The target is cystatin-9-like, a protein from Lagomorpha, the order of rabbits, hares and pikas. The site spans a helical face, the loops around it and a little of the neighboring sheet.

Target sequence: MSWRPGSWALPWALLPLLSFQFLSIHTWCSEEEREILSIQSKYPLFSAAVGFALEVFNQQMQDEYAYGLERTLQFWKEEKIFPTVFSMELRLHRTLCKKTEKDIENCPFQESPELSRTFKCFFTVNTPPWSLEFQLEKKICEEEFL

The starting design is a 68-residue minibinder: MAKLIEEDEYGVKIYSLIAKDKDGKPFPGLLVVEGDKAVLYRPFRGIAYKVKSFSIKGDDVEAVADLQ

Backbone model:
């Protein structure tokens, strides 16, 4: 007696190849993107606190160009104090867009040494839950020169 | 569809949803709700930008997904 495998075995061989192609596309996240996603999953309001800090910086900075977030250098949440306090150290970089333009959120940075300006800023913000508004407690910025 | 991703001890709820901007373009939104108050944020590259503050009735977060 001889046994022969059914024809449906060929479809099973193709499924791993298709799945590998989809997984390969999905697994190419940068280390920075993975860190940002981890922060967002653990501290959803932290991204909003960063947005508030950046807005304050651009409102106070005497420059016609808008600044954007180049990198989050440090962050932490202090839970023993009410209201909750977020602390952050951010690197902010001058963009090619003026503050008056729309959609400055995705504006490229100025990379020319003559035009590039970068700041390292420490912010402390609180987030009282009953108001759903951030308040600035501390802002200390220093321009970085290369 | 709104999905609850966090609720704290003060009754603040945080939802993930698909919202629309004033041009009708969809974006992934972050909705923060406390009682009858809500704030919608647009997350992008590690920043959540405030879009709108408003009042809502109870947990009617699905109606908020269509920002117009």
């Amino acid at each position: 007696m001889s046994w022969r495998p059914g024809s449906w075995a060929l479809p099973w061989a193709l499924l791993p190849l298709l799945s590998f192609q989809f997984l390969s596309i999905h697994t190419w996240c940068s280390e920075e993107e993975r860190e940002i996603l981890s922060i967002q999953s653990k501290y959803p309001l932290f991204s909003a606190a960063v947005g508030f800090a950046l807005e304050v910086f651009n409102q106070q900075m005497q420059d016609e160009y808008a600044y954007g977030l180049e990198r989050t250098l440090q962050f932490w949440k202090e839970e023993k104090i009410f209201p909750t306090v977020f602390s952050m150290e951010l690197r902010l970089h001058r963009t090619l867009c003026k503050k008056t333009e729309k959609d400055i959120e995705n504006c490229p940075f100025q990379e020319s040494p003559e035009l590039s300006r970068t700041f390292k800023c420490f912010f402390t913000v609180n987030t009282p839950p009953w108001s759903l508004e951030f308040q600035l407690e501390k802002k200390i910025c220093e321009e970085e020169f290369l | 569809m709104a999905k609850l991703i966090e609720e704290d001890e003060y009754g603040v709820k945080i939802y993930s949803l698909i919202a629309k901007d004033k041009d009708g373009k969809p974006f992934p939104g972050l909705l923060v709700v406390e009682g009858d108050k809500a704030v919608l944020y647009r997350p992008f590259r590690g920043i959540a930008y405030k879009v709108k503050s408003f009042s809502i009735k109870g947990d009617d977060v699905e109606a908020v997904a269509d920002l117009q």

Every structure and outcome here comes from computation, and no binding has been measured.

At the start, the binder's A48 forms a backbone-to-backbone hydrogen bond with target S47, and its R42 makes a salt bridge with target E105. Binder I14, V32 and V39 rest on target P44, L45 and L132, respectively. Each round mutates the best binder so far, called the baseline, and is judged against it.

Round 1 combines Y41D and R42Y, replacing a tyrosine that lies against target A48 and the arginine paired with target E105. The variant ranks far lower and has no reliable bound position. Losing an aromatic contact and a salt bridge together is a plausible cause, though their effects can't be separated.

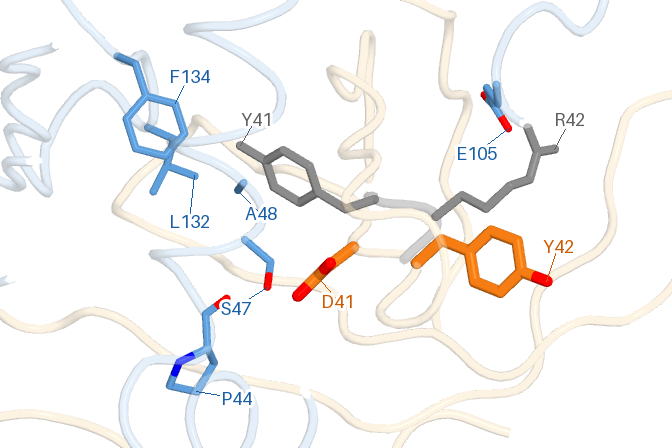
Y41D and R42Y overlaid on the baseline pose, with old side chains gray, new ones orange and target residues, including A48 and E105, blue. Here and below, any dashes link polar atoms that lie close in one sampled model; a bond that most other predictions lack is treated as absent in the text.

Round 2 brings I14N, A38Y and G46S. On the target, the isoleucine touches P44, the alanine grazes L132, and the glycine's backbone hydrogen-bonds to S47. The calculation strongly disfavors the set and finds no convincing complex. A polar group in a greasy contact, added bulk or a less flexible loop could each be responsible.

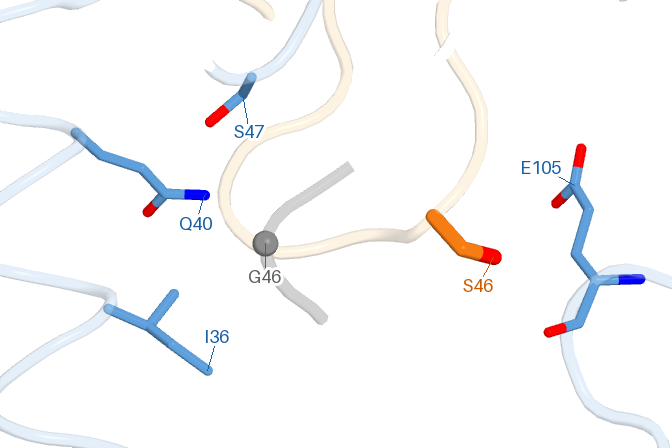
G46S overlaid on the baseline pose, near target Q40 and S47.

Round 3 tries E6I, F44Y and G46V. The glutamate rests on target P44, the phenylalanine on target E105 and N106, and the glycine bonds to target S47. The modelled interaction gets much weaker, and the binder's placement becomes uncertain. Branched valine may fit poorly in a glycine loop, but it isn't tested alone.

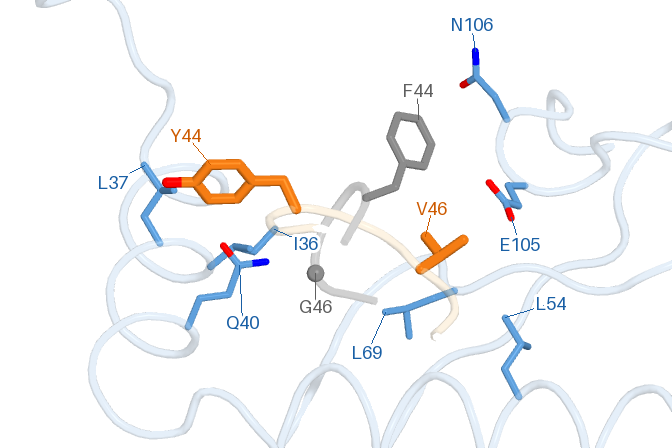
F44Y and G46V on the baseline pose, with target L69, E105 and N106.

Round 4 makes just F44A, trimming away the ring that meets target E105 and N106. This is a far poorer predicted binder, with no dependable pose. The starting interface apparently relies on that ring to stay seated.

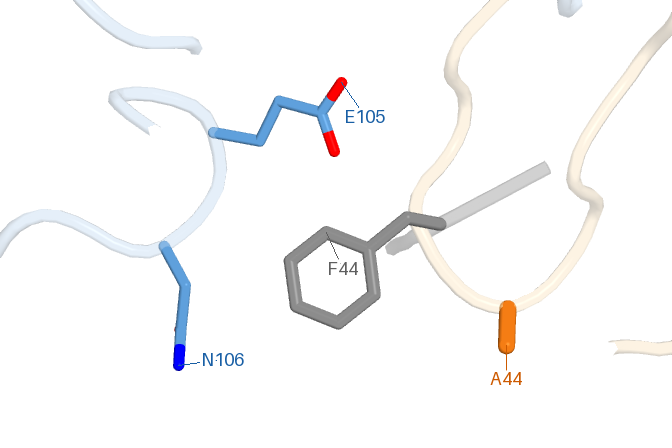
F44A on the baseline pose, beside target E105 and N106.

Round 5 pairs R45A with Y49W. The arginine only brushes target N106, while the tyrosine leans on target E105. The pair ranks far lower, and no clear binding arrangement emerges. Tryptophan may be too bulky, or the positive charge may matter near the target's glutamate.

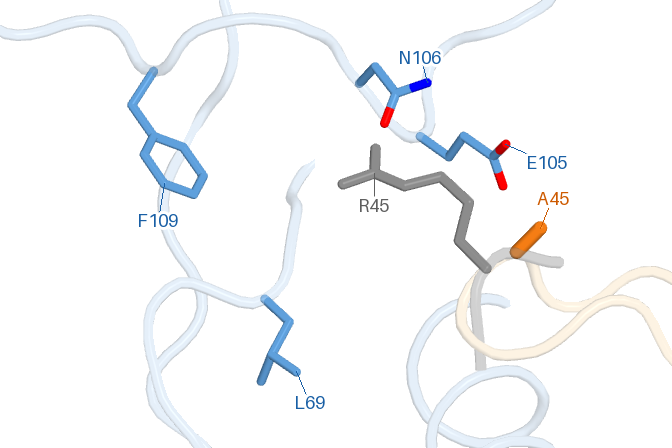
R45A with target L69, E105, N106 and F109.

Round 6 introduces P28K and I47V. The proline has no lasting contact with the target, and the isoleucine, in the binder's fifth strand, touches target L69. The calculation favors this variant, which becomes the baseline. The valine meets both V50 and L69 on the target, binder L30 gains a contact with target P44, and the lysine stays off the interface. A shorter hydrophobic side chain may let the strand settle closer, although the proline's removal could also contribute.

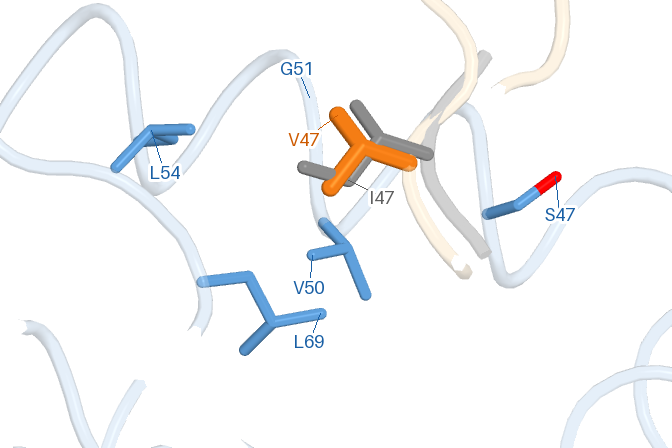
I47V among target S47, V50, L54 and L69.

Round 7 tests E34V and G46I. The glutamate lies against target W130 and L132, and the glycine now skims target Q40, S47, V50 and L69. The modelled interaction gets much weaker, leaving no trustworthy pose. Crowding at the glycine is a reasonable guess, with the shortened side chain at binder position 34 another candidate.

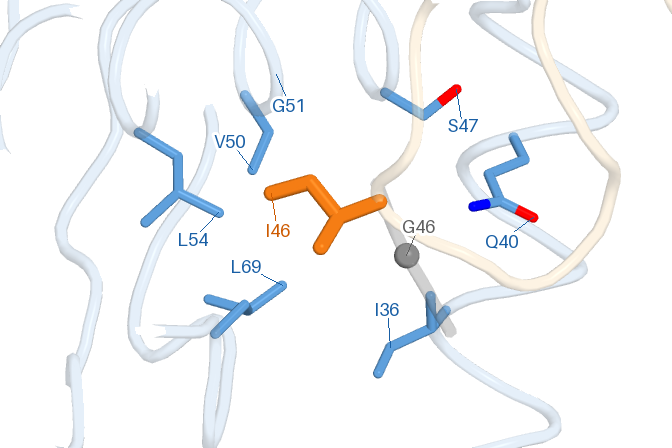
G46I on the baseline pose, near target S47, V50 and L69.

Round 8 makes E6R, P43E and F54L. The old glutamate grazes target K42 and P44, while the other two residues have no regular partner on the target. The design ranks higher, and all three mutations are carried forward. The arginine rests on target P44, the new glutamate hydrogen-bonds to target Q40 and S47, and the leucine remains out of contact. Those hydrogen bonds may outweigh some packing lost by binder L30, F44 and V47, but no single mutation can take the credit.

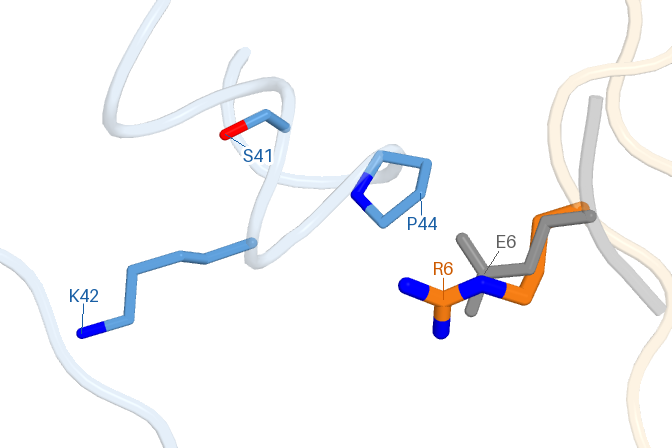
E6R beside target S41, K42 and P44.

Round 9 combines L30F, F44K and Y49H. On the target, the leucine lightly touches P44, S47 and A48, the phenylalanine meets N106, and the tyrosine covers L54 and E105. The result is a poorer predicted binder. The lysine hydrogen-bonds to target N106 and the histidine to target E55, yet the new phenylalanine makes only glancing contact, and binder E43 lets go of target S47. Added hydrogen bonds compete with water and may not repay what is lost.

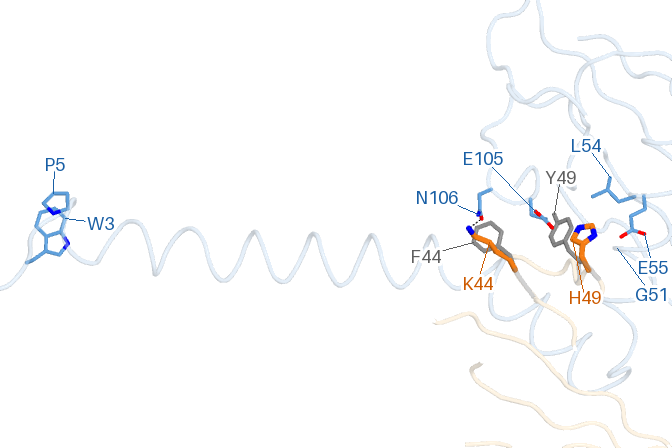
Y49H and F44K with target E55, E105 and N106.

Round 10 tries K28N, E34W and R45S. The lysine is off the interface, the glutamate touches target W130 and L132, and the arginine brushes target I36 and L69. The ranking is about the same, so the baseline stays. The binder shifts, however: the tryptophan keeps only target W130, binder D23 forms a salt bridge with target K102, and the backbone bond to target S47 disappears. Gains and losses seem to cancel.

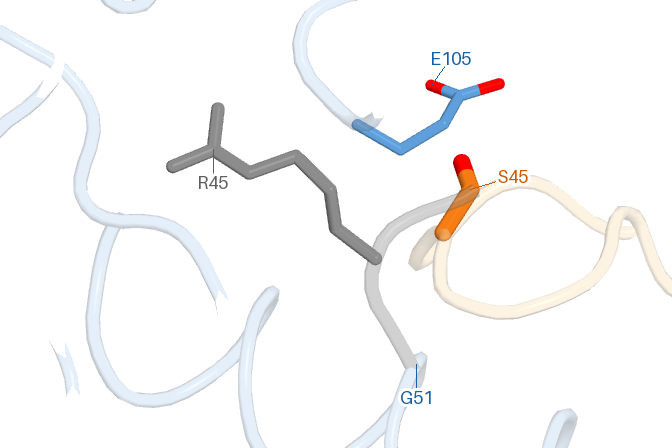
R45S near target G51 and E105, with the old binder laid onto the new pose.

Round 11 brings Y10D, A38V and G46K. The tyrosine sits on target P129, the alanine grazes target L132, and the glycine lies lightly against the target around S47 and V50. The calculation strongly disfavors the variant and can't place it with confidence. Either stripping a ring from the proline or putting a long side chain in the loop could explain that.

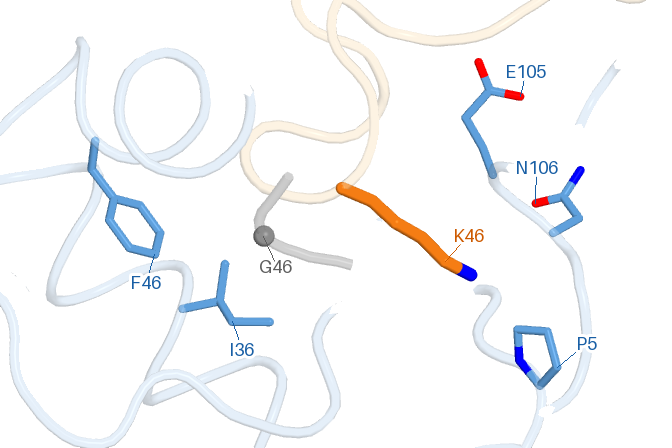
G46K on the baseline pose, with target I36, F46 and E105.

Round 12 makes R6Y, K28D and S55L. Of the old residues, only the arginine consistently touches the target, at P44. The design ranks far lower. Tyrosine keeps that contact, while binder V47 regains target V50 and binder E43 loses its packing against target S47. These small changes don't explain so large a drop.

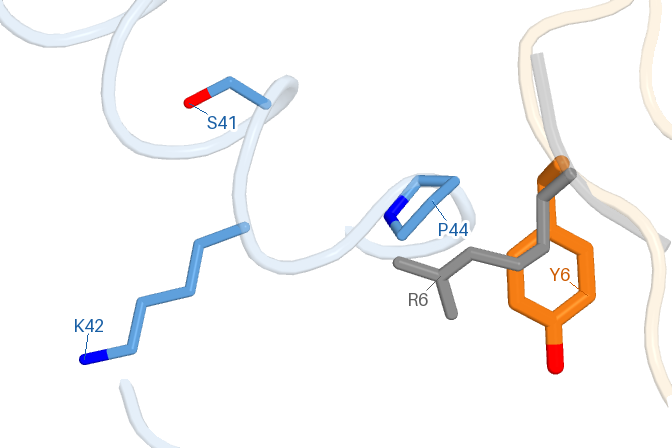
R6Y beside target S41, K42 and P44.

Round 13 tests R6K, Y41L and F44I, whose original residues meet target P44, A48 and N106, respectively. The modelled interaction gets much weaker. Lysine and isoleucine keep their partners, but leucine scarcely reaches target A48, and binder E34 and E43 lose some packing. As in round 1, removing the binder's Y41 ring is a suspect, though never an isolated one.

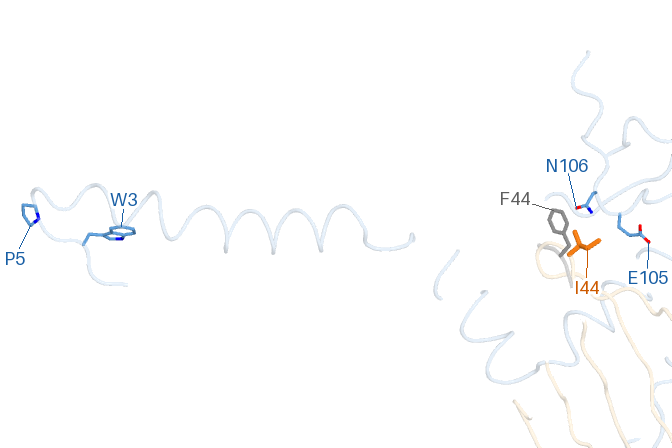
F44I with target W3, P5, E105 and N106.

Round 14 is G46F alone, at the loop glycine that skims target I36, F46, S47, V50 and L69. It gives a far poorer predicted binder with no settled pose. Here the substitution itself is responsible. Since even the serine variant fares badly, the loop may need glycine's unusual backbone freedom as well as its small size.

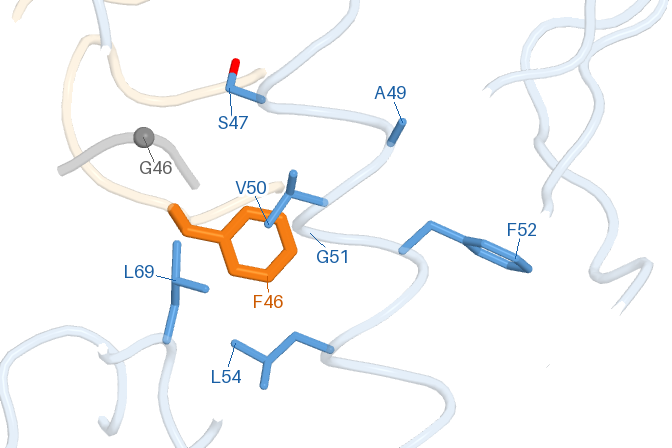
G46F on the baseline pose, among target S47, V50, L54 and L69.

Round 15 makes only E34Y, in the third strand, where the glutamate lies against target W130 and L132. The modelled interaction gets stronger, and this becomes the baseline. Tyrosine keeps both contacts and adds target P129. Binder V12 also reaches that proline, and binder E9 forms a salt bridge with target K77. An aromatic ring probably suits this hydrophobic loop better than a carboxylate, which is costly to shield from water.

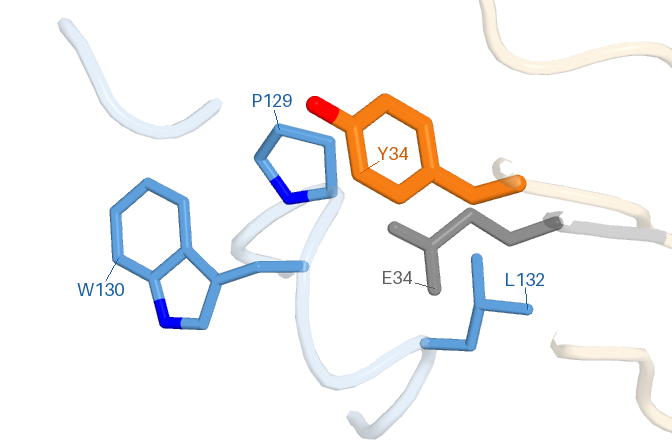
E34Y with target P129, W130 and L132.

Round 16 pairs K20R in the second strand with E62D in the binder's helix, neither position being in steady contact with the target. The ranking is essentially unchanged, and neither is kept. Both new residues preserve their charge and stay off the interface, which probably explains it.

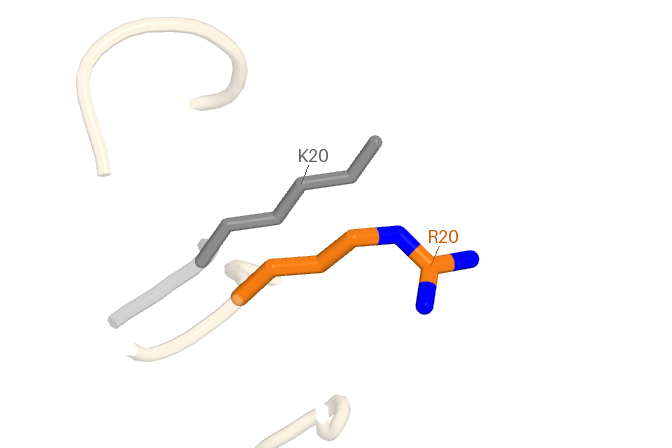
K20R, with no target residue close enough to draw.

Round 17 returns to F44A, with the ring now resting on target N106. The calculation has no real preference, so the baseline stands. Alanine only brushes target E105 and N106, while binder R42 gains packing on target E105 and binder Y49 on target L54. The contrast with round 4 suggests that the intervening mutations have made the interface less dependent on this ring.

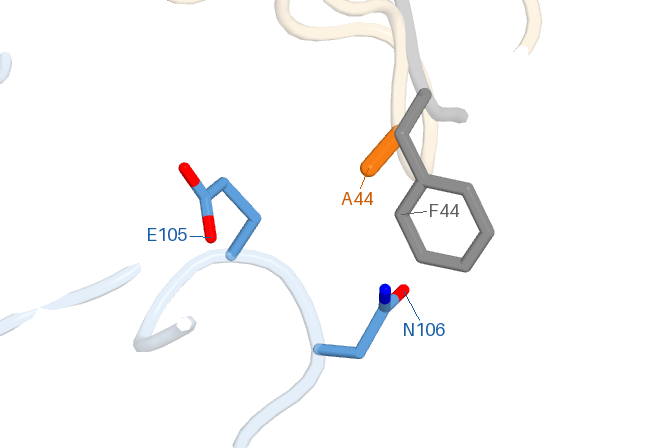
F44A beside target E105 and N106.

Round 18 takes K20R by itself, at a lysine with no regular target partner. The variant ranks about level and isn't adopted. Arginine finds no partner either, so the interface presumably feels little difference.

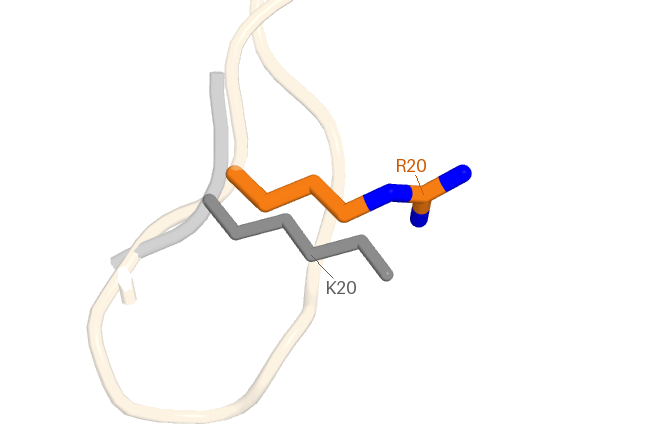
K20R, with no target residue in drawing range.

Round 19 tries F44Y, adding a hydroxyl to the ring that touches target N106. The modelled interaction holds about steady, and phenylalanine stays. Tyrosine contacts both E105 and N106 on the target, but the extra reach seems to add little.

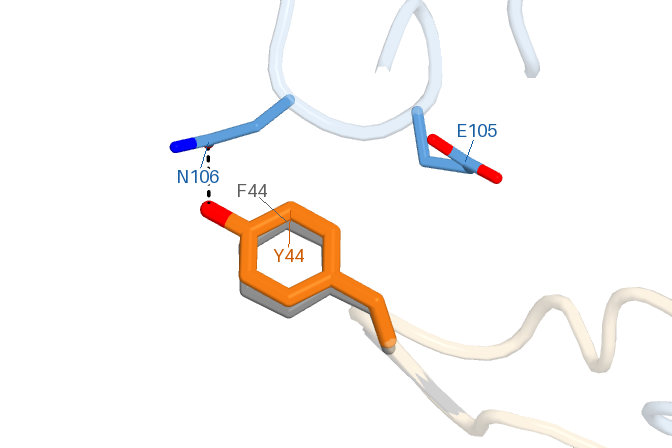
F44Y beside target E105 and N106.

The best design is the one from round 15, which carries E6R, P28K, E34Y, P43E, I47V and F54L. It ranks far higher than the start, and its interface is predicted with confidence.

Final sequence: MAKLIREDEYGVKIYSLIAKDKDGKPFKGLLVVYGDKAVLYREFRGVAYKVKSLSIKGDDVEAVADLQ

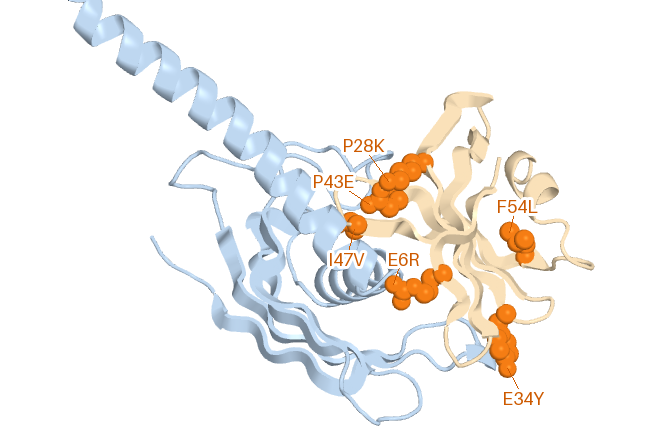
The final complex, with the target pale blue, the binder pale orange and side chains that differ from the start as orange spheres.

For this target, the predictions favor a binder that covers two hydrophobic patches. The target's P129, W130 and L132 take aromatic rings from binder Y10 and Y34, supported by V12 and V39, and Y34 is the one gain traced to a single mutation. The target's P44, L45 and A48 take binder I14, V32 and Y41. Nearby, a compact hydrophobic residue at binder position 47 meets target L69.

Polar contacts frame that packing in the model. Binder R6, K37 and A48 hydrogen-bond to the target backbone at S41, W130 and S47, and binder E9 and R42 pair with target K77 and E105. Binder E43 arrives in a favored round, but its hydrogen bonds aren't among the final design's steady contacts.

On the binder, the predictions favor keeping glycine at position 46, since every variant that replaces it ranks far lower. They also argue for leaving Y41, R42 and Y49 alone, though that evidence comes from combined mutations. Position 44 needs its ring in the starting design yet accepts alanine or tyrosine in the best one, so avoid trimming a contact until the rest of the modelled interface can do without it.